The target was a thioredoxin family protein from Planctomycetota, and the sequence used may be just one domain of it. The binding site was an exposed strand together with the loops and helices around it, and the binder was a 94-residue miniprotein. Every gain, loss and tie described here was estimated by computation, as was every structure; none was measured.

Target sequence: MKHMGRDVLNHPQAMKIELLGSPDCPNTAIIREHLRTALKSIGADLTFQDINQDALPQSDLRRGWPTPTVLVNGRDLFDMAPPNSPAMACRIYPAGVPSAERIAARLRYDSTKRP

Starting binder: MSIIEKLFRFSVKRLKKEGKPVKLVAVAPADDPESFLEELKRLAKKVREEFGVKAKIRLRRVKGKLPEEPDPEAEPEEILEVTVTFRLLPSSLQ

Predicted starting complex, target first:
Amino acid sequence: MKHMGRDVLNHPQAMKIELLGSPDCPNTAIIREHLRTALKSIGADLTFQDINQDALPQSDLRRGWPTPTVLVNGRDLFDMAPPNSPAMACRIYPAGVPSAERIAARLRYDSTKRP
Amino acid sequence: MSIIEKLFRFSVKRLKKEGKPVKLVAVAPADDPESFLEELKRLAKKVREEFGVKAKIRLRRVKGKLPEEPDPEAEPEEILEVTVTFRLLPSSLQ
């Protein structure tokens, strides 16, 4: 869903969802599909920014995250602490890449707890 | 082939192509002793034998949450931060 309303000043309700990915990391395609499914299951035309981390400027703080990572308003959906340095890194999910259902549940929680 | 083995093999390929260290990062239960870590150790031995690549596994105990934690309000707990760093083996001492 795009924010296409009238001139709305200081609209605190927007949830910024970003997928930080890398074409070199096999998990990126998997989590992208799970995220798309999760957003559809929430029942709205919610969208996310699909970001190639390698294309970000060197000064961009999002370069420090191992990929793939789903950020909601700059925070990892699953509470990983931000890394201290950029690196060529892939993220392993030892219990498996989060399911669409788990992503949806955490997105619903985040939407109710946003200031 | 497991997803973790795929990640190891892609890490080796990227290392050899770009010549810079490559990392894999995970968090795991602090008391989950063996199946994940043993798989990492097995794969580290495998890539050393097959490709001459060192995969160094480092563990840190940190406060945090696992991705599989169902309760988003759960308090942070002691977990393991796992980093695997891939480097080309030098001919000299490591």
């Amino acid at each position: 869903m795009k924010h296409m309303g009238r001139d709305v000043l200081n609209h605190p309700q927007a949830m910024k969802i970003e997928l930080l990915g890398s074409p070199d990391c096999p998990n990126t395609a998997i989590i992208r599909e799970h995220l798309r499914t999760a957003l559809k299951s929430i029942g709205a035309d919610l969208t996310f920014q699909d970001i190639n981390q390698d294309a970000l400027p060197q000064s961009d703080l999002r370069r420090g995250w191992p990929t793939p990572t789903v950020l909601v308003n700059g925070r990892d959906l699953f509470d990983m602490a931000p890394p201290n340095s950029p690196a060529m890194a892939c993220r392993i999910y030892p219990a498996g890449v989060p399911s669409a259902e788990r992503i949806a549940a955490r997105l619903r929680y985040d939407s109710t707890k946003r200031p | 082939m497991s997803i973790i083995e795929k990640l190891f093999r892609f890490s080796v390929k990227r290392l050899k192509k770009e010549g810079k260290p490559v990392k894999l990062v995970a968090v795991a239960p602090a008391d989950d002793p063996e199946s994940f870590l043993e798989e990492l150790k097995r794969l580290a031995k495998k890539v050393r034998e097959e490709f001459g690549v060192k995969a160094k596994i480092r563990l840190r105990r940190v406060k945090g949450k696992l991705p599989e934690e169902p309760d988003p309000e759960a308090e942070p707990e002691e977990i393991l931060e796992v980093t695997v760093t891939f480097r080309l083996l030098p001919s000299s001492l490591q």

In the starting model, the binder's first strand lay alongside the target strand, with K23 and V25 making backbone hydrogen bonds to target M88, C90 and I92. Binder I4, L7, L24, A26 and F36 gathered around target I92. The binder's first helix also reached target P26 and D54, while a long binder loop, from K65 to E73, ran past target F78, D79, Y93 and Y109. Each variant was made from the current lead and compared with it, and the swaps were always in the binder.

The first variant, P67->E, was predicted to bind better than the starting design. The loop proline had rested against target F78 and Y93. Glutamate kept both contacts, added a salt bridge to target R91, and made a backbone hydrogen bond to target R102. Its methylenes could apparently stand in for the proline ring beside the aromatics while its carboxylate reached a positive partner. This became the current lead.

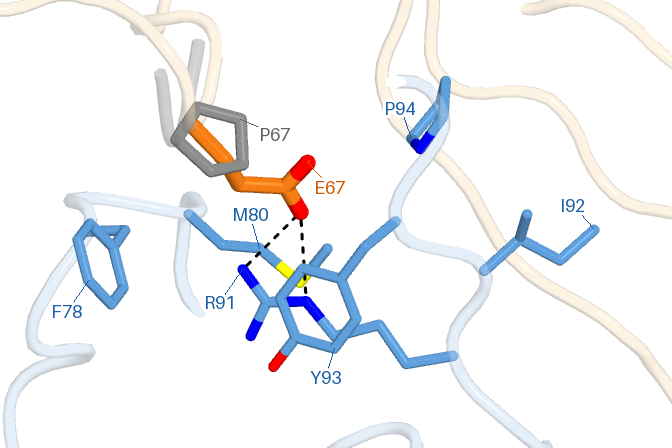
P67->E near target F78, R91 and Y93, with the old side chain in gray, the new one in orange and target residues in blue. Here and below, any dashes link polar atoms that lie close in one sampled model; the text counts only contacts that most of the models share.

I3->M + L24->W was a much poorer predicted binder. In the first helix, I3 had only grazed target N27, whereas methionine lay against both P26 and N27. On the strand, tryptophan touched the same target C90 and I92 as leucine had. Binder F10 and R14 picked up contacts, but V25 lost target P66. A bulky indole may have disturbed the fit between the strands, although the two swaps could not be judged separately. Neither was kept.

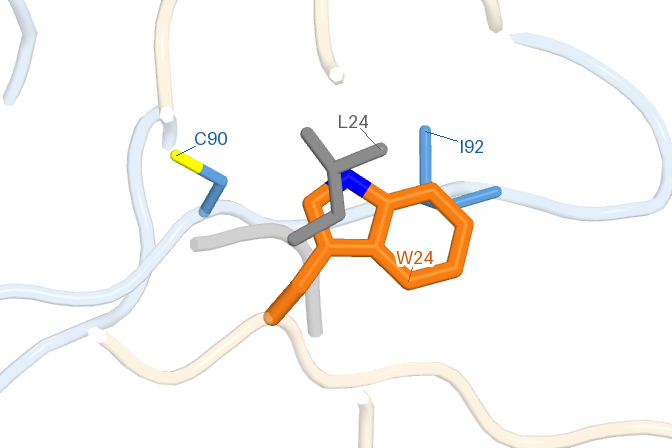
L24->W beside target C90 and I92.

V25->Q was expected to reduce affinity. Like valine, glutamine touched target P66 and kept the backbone hydrogen bonds to target C90 and I92, so the contacts did not explain the loss. One possibility is that valine, being nonpolar and branched close to the backbone, better suits a strand position next to a proline ring. Valine stayed.

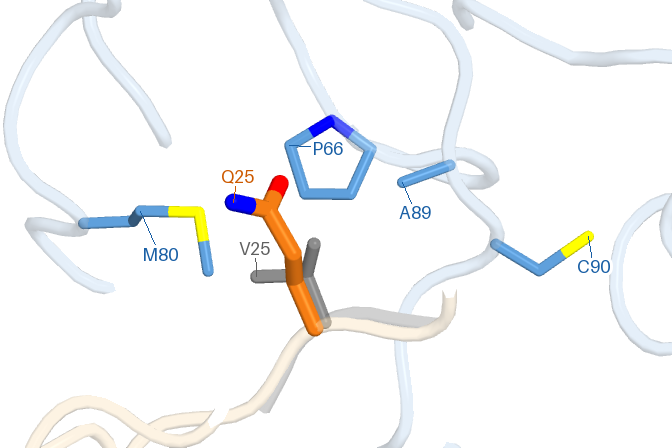
V25->Q with target P66, M80, A89 and C90.

With R60->Y + E67->I, the design was predicted to bind far more weakly. Position 60, on the binder's second strand, had no lasting contact with the target as either residue. Isoleucine at 67 kept target F78, Y93 and the backbone bond to R102, and also reached P98, but it could not form the salt bridge to R91. Nearby, binder A26 lost target P94 as binder P29 gained it. The missing charge was a plausible cause, though an effect of Y60 on the binder's fold could not be excluded. The lead was unchanged.

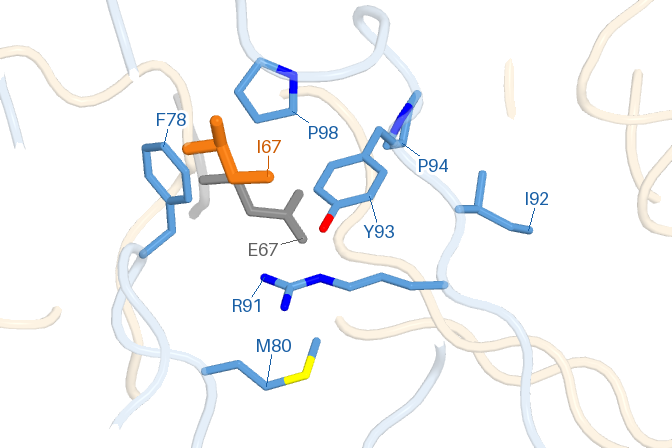
E67->I among target F78, R91, Y93 and P98.

F36->Y + K63->G was predicted to weaken binding sharply. F36, on the binder's second helix, had covered target I92 and P94, while tyrosine touched only P94. Position 63 made no consistent target contact before or after. The binder shifted on the target, separating A26 from target P94 and breaking the salt bridge between K65 and target D79. A hydroxyl may have been unwelcome in that nonpolar cluster, or glycine may have loosened the second strand. Both swaps were dropped.

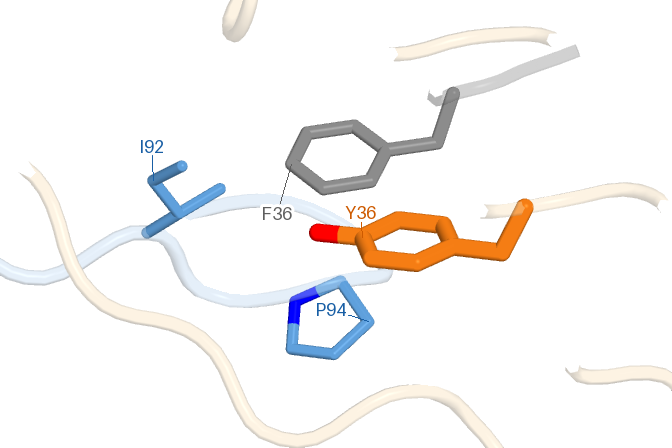
F36->Y next to target I92 and P94.

Shortening the loop's acid with E67->D gave a poorer predicted binder. Aspartate retained the salt bridge to target R91, the contact with Y93 and the backbone bond to R102, but it no longer lay against F78 or the body of R91. This suggested that charge was only part of glutamate's contribution and that its extra methylene mattered too. E67 remained.

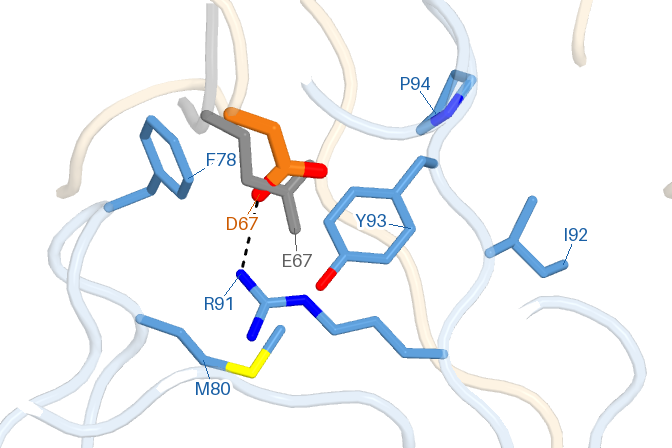
E67->D with target F78, R91 and Y93.

A26->V was predicted to bind much worse. The alanine, on the binder's first strand, had sat against target I92 and P94. With valine the model could not place the binder reliably, so there were no new contacts to interpret. The old ones hinted that the space was too snug for a branched side chain, and the swap was discarded.

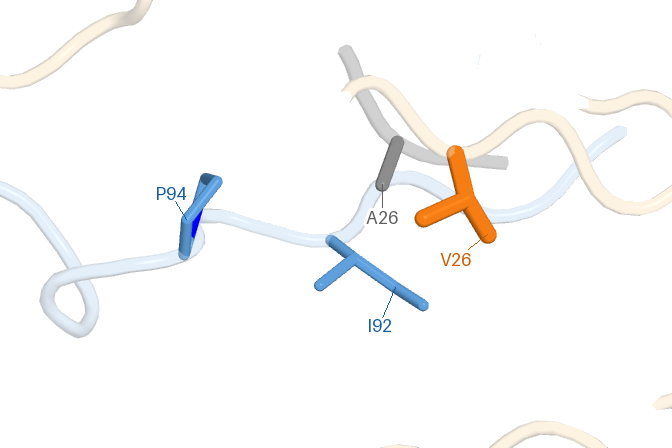
A26->V beside target I92 and P94.

Removing a side chain with L24->G was expected to reduce affinity greatly. Leucine had fitted against target C90 and I92, which glycine hardly reached. Other binder residues loosened as well: L7 lost target P26, F36 lost I92, and K65 lay less closely against D79. A new salt bridge from binder K17 to target D24 did not compensate. Glycine probably left a hole in the nonpolar cluster and made the strand more flexible, so the lead kept its leucine.

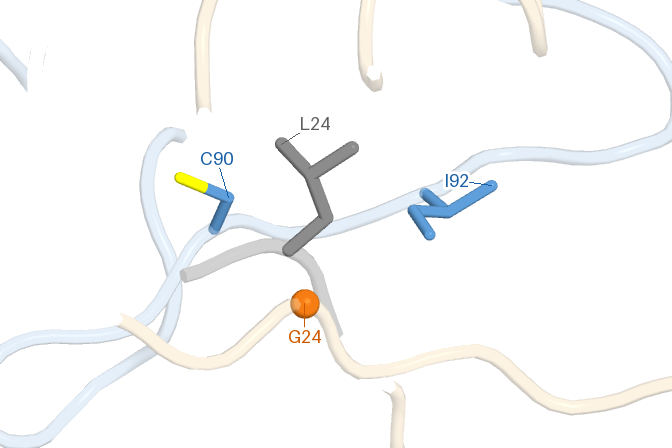
L24->G facing target C90 and I92.

A26->W also made a far poorer predicted binder. Tryptophan still touched target I92 and P94, as alanine had, but binder F36 lost its contact with both. The large ring seemed to occupy that surface at its neighbour's expense, which fitted the idea that position 26 had little spare room. It was not carried forward.

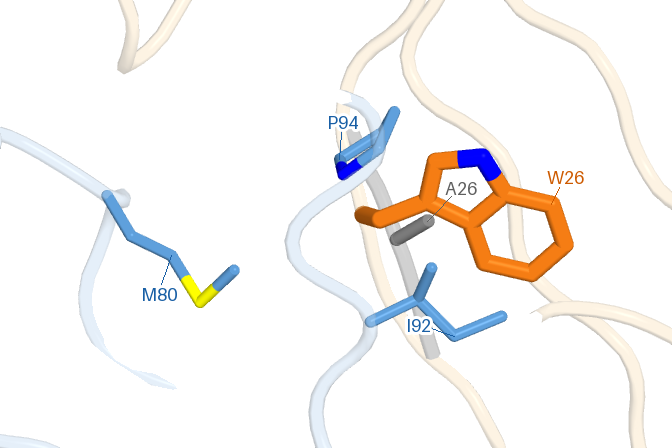
A26->W with target M80, I92 and P94.

Reversing the loop's charge with E67->K was predicted to weaken binding substantially. All of glutamate's contacts with target F78, R91, Y93 and R102 disappeared, leaving lysine with only a backbone hydrogen bond to target R106. Binder K65 also let go of target D79, and E68 left A95. Repulsion from the target's arginines may have displaced this stretch of loop. The lead kept E67.

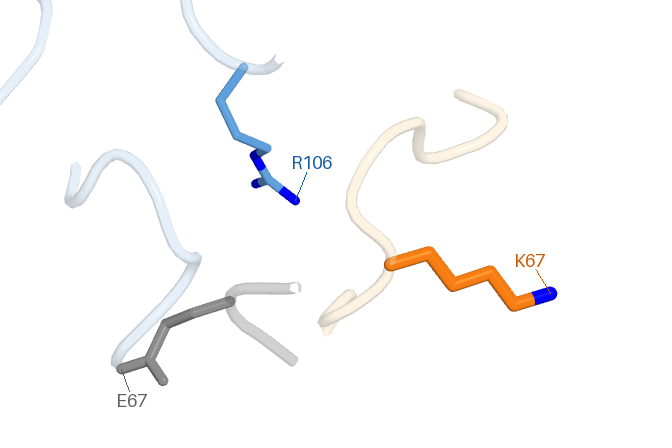
E67->K near target R106, with the old binder overlaid on the new pose.

The K65->H variant was predicted to bind far worse. Lysine had reached from the loop to lie against target D79 and form a salt bridge with it. With histidine, no dependable binding arrangement emerged. Histidine is shorter and mostly uncharged at neutral pH, so it was probably a poor replacement in that ion pair. K65 was retained.

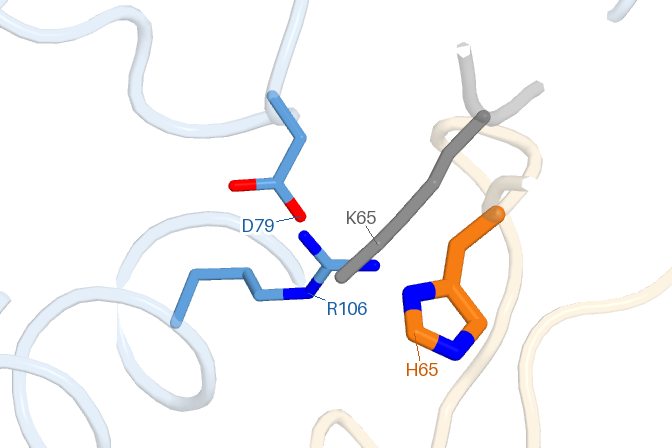
K65->H with target D79 and R106.

For A26->L, the expected drop in affinity was again large. Alanine's methyl had nestled against target I92 and P94, but with leucine the binder's position was too uncertain to read contacts from. Leucine branches farther from the backbone than valine does, so overall size looked like a better explanation than branching alone. Alanine stayed.

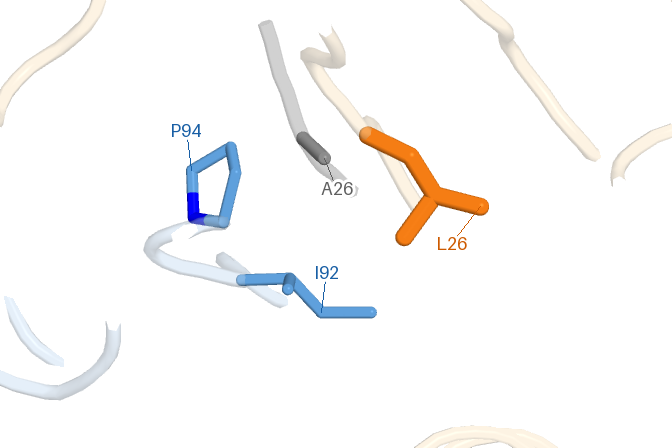
A26->L next to target I92 and P94.

F10->Y was predicted to bind more tightly. In the current lead, this first-helix phenylalanine had touched target D24 and P26. Tyrosine kept those and extended to target C25 and C90, while binder I3 settled against target N27. No hydrogen bond was seen for the hydroxyl, so the benefit may have come from fuller coverage of this partly polar patch. The variant, carrying Y10 and E67, became the current lead.

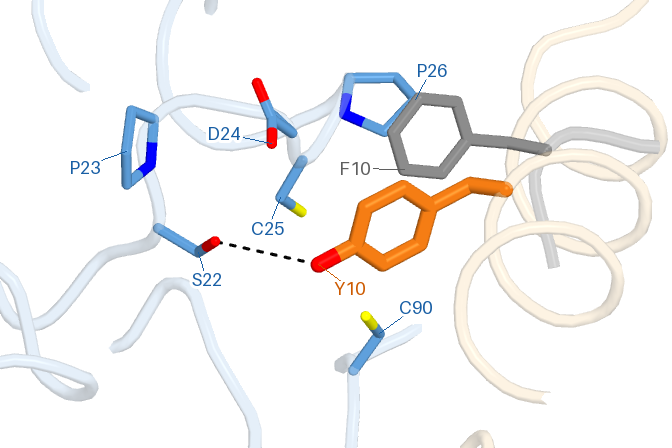
F10->Y with target D24, C25, P26 and C90.

F36->V was predicted to bind much more weakly. Where phenylalanine had spanned target I92 and P94, valine made no persistent contact with the target. Binder I4 lost target I92 too, and I3 lost N27. Valine was apparently too short to reach across from the second helix and complete the cluster, so F36 was kept.

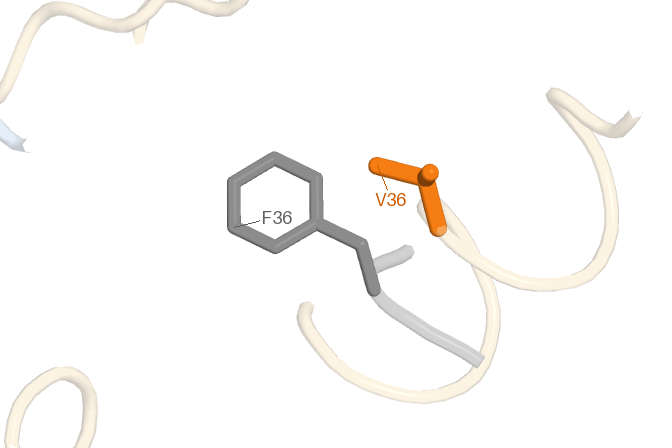
F36->V, with the old binder overlaid on the new pose and no target residue close enough to be drawn.

The pair A26->I + E67->R was a far poorer predicted binder. It replaced both the alanine against target I92 and P94 and the glutamate paired with target R91, and the model found no trustworthy placement for the result. Enlarging position 26 and making position 67 positive had each fared badly alone, so either could have been responsible here. The lead stood.

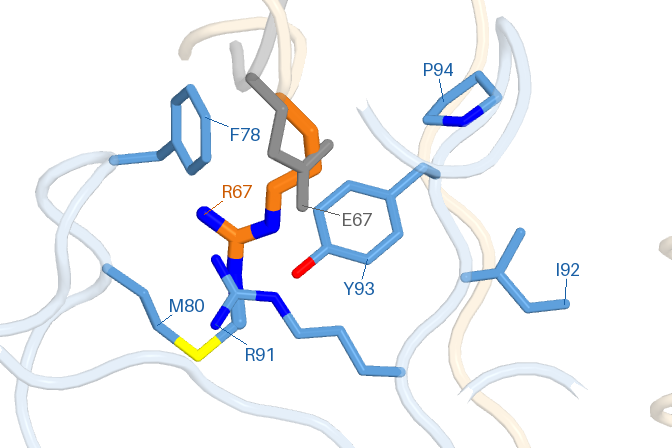
E67->R among target F78, R91 and Y93.

R14->N left predicted binding about the same. Arginine, in the first helix, had formed a salt bridge with target D54 and leaned on M88, whereas asparagine merely brushed target D24. Binder V22 gained contact with target M88, while Y10 lost C25 and C90 and I3 lost N27. The salt bridge thus appeared dispensable, perhaps because exposed ion pairs compete with water. With no clear gain, the lead kept R14.

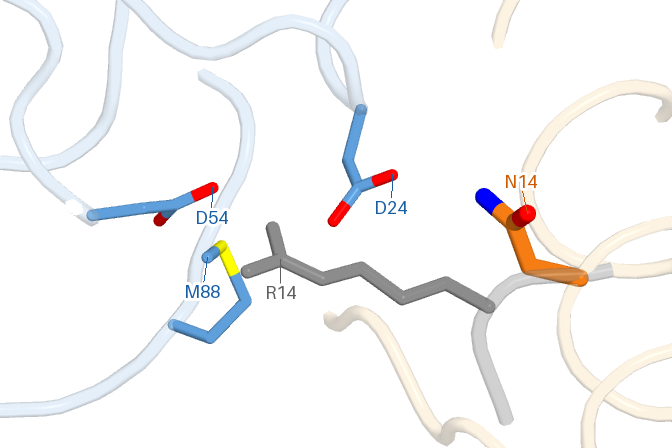
R14->N with target D24, D54 and M88.

Y10->R + E68->S was expected to enhance affinity. Arginine gave up tyrosine's contacts with target D24, C25, P26 and C90 and instead made a hydrogen bond to the backbone of target P23. One helical turn away, binder R14 gained a salt bridge to target D24. In the loop, E68 had rested on target A95, while serine only skimmed A95 and R102. The polar contacts around target P23 and D24 may have outweighed the lost ring, but neither swap was tested alone, so the credit belonged to the pair. Both were kept.

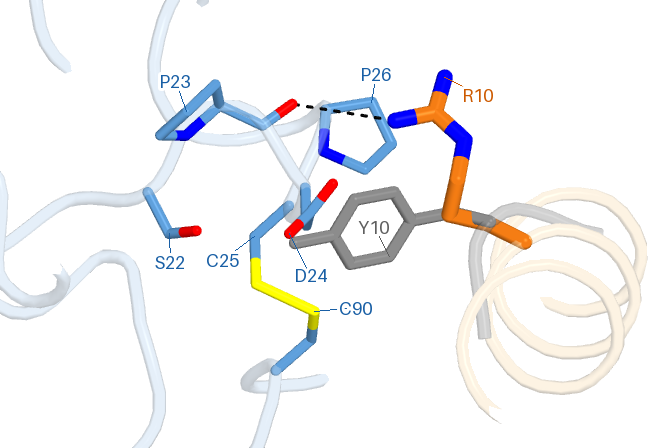
Y10->R with target S22, P23, D24, C25, P26 and C90.

That last variant was the best design overall. It differed from the start by F10->R + P67->E + E68->S, had a confidently modelled interface, and was predicted to bind far better than the starting binder.

Final binder: MSIIEKLFRRSVKRLKKEGKPVKLVAVAPADDPESFLEELKRLAKKVREEFGVKAKIRLRRVKGKLESEPDPEAEPEEILEVTVTFRLLPSSLQ

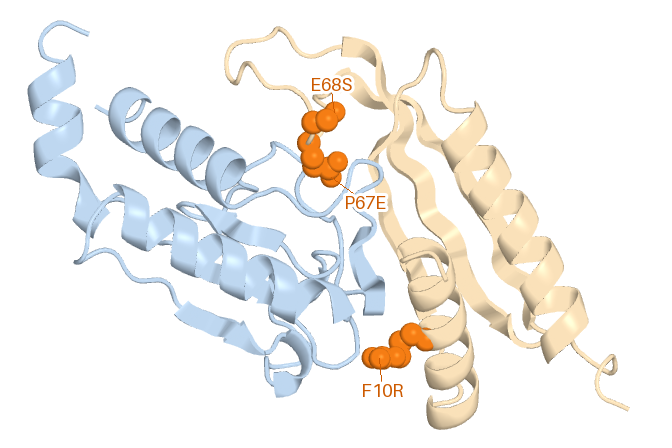
The whole final complex, with the target in pale blue, the binder in pale orange and the side chains that differ from the start as orange spheres.

For this target, the predictions favored a binder strand paired with target M88 to I92 and backed by a closely fitted nonpolar cluster over target C90, I92 and P94. In the binder, that meant a mid-sized hydrophobe like leucine at 24, valine rather than glutamine at 25, a small alanine at 26, and phenylalanine at 36, with I4 and L7 alongside. They disfavored every enlargement tried at 26, as well as emptying 24 or shrinking 36. Tryptophan at 24 and tyrosine at 36 were also suspect, though each was tried only with another swap.

Around that core, the predictions favored complementary charges with enough reach: binder K65 for target D79, and binder E67 for target R91, long enough to lie against target F78 as well. Histidine at 65 and a shorter or positive side chain at 67 were the things to avoid. The first helix allowed more freedom. Position 14 tolerated losing its charge, and position 10, facing target P23 to P26, did better in the models with a polar tip, either as tyrosine or as arginine together with S68.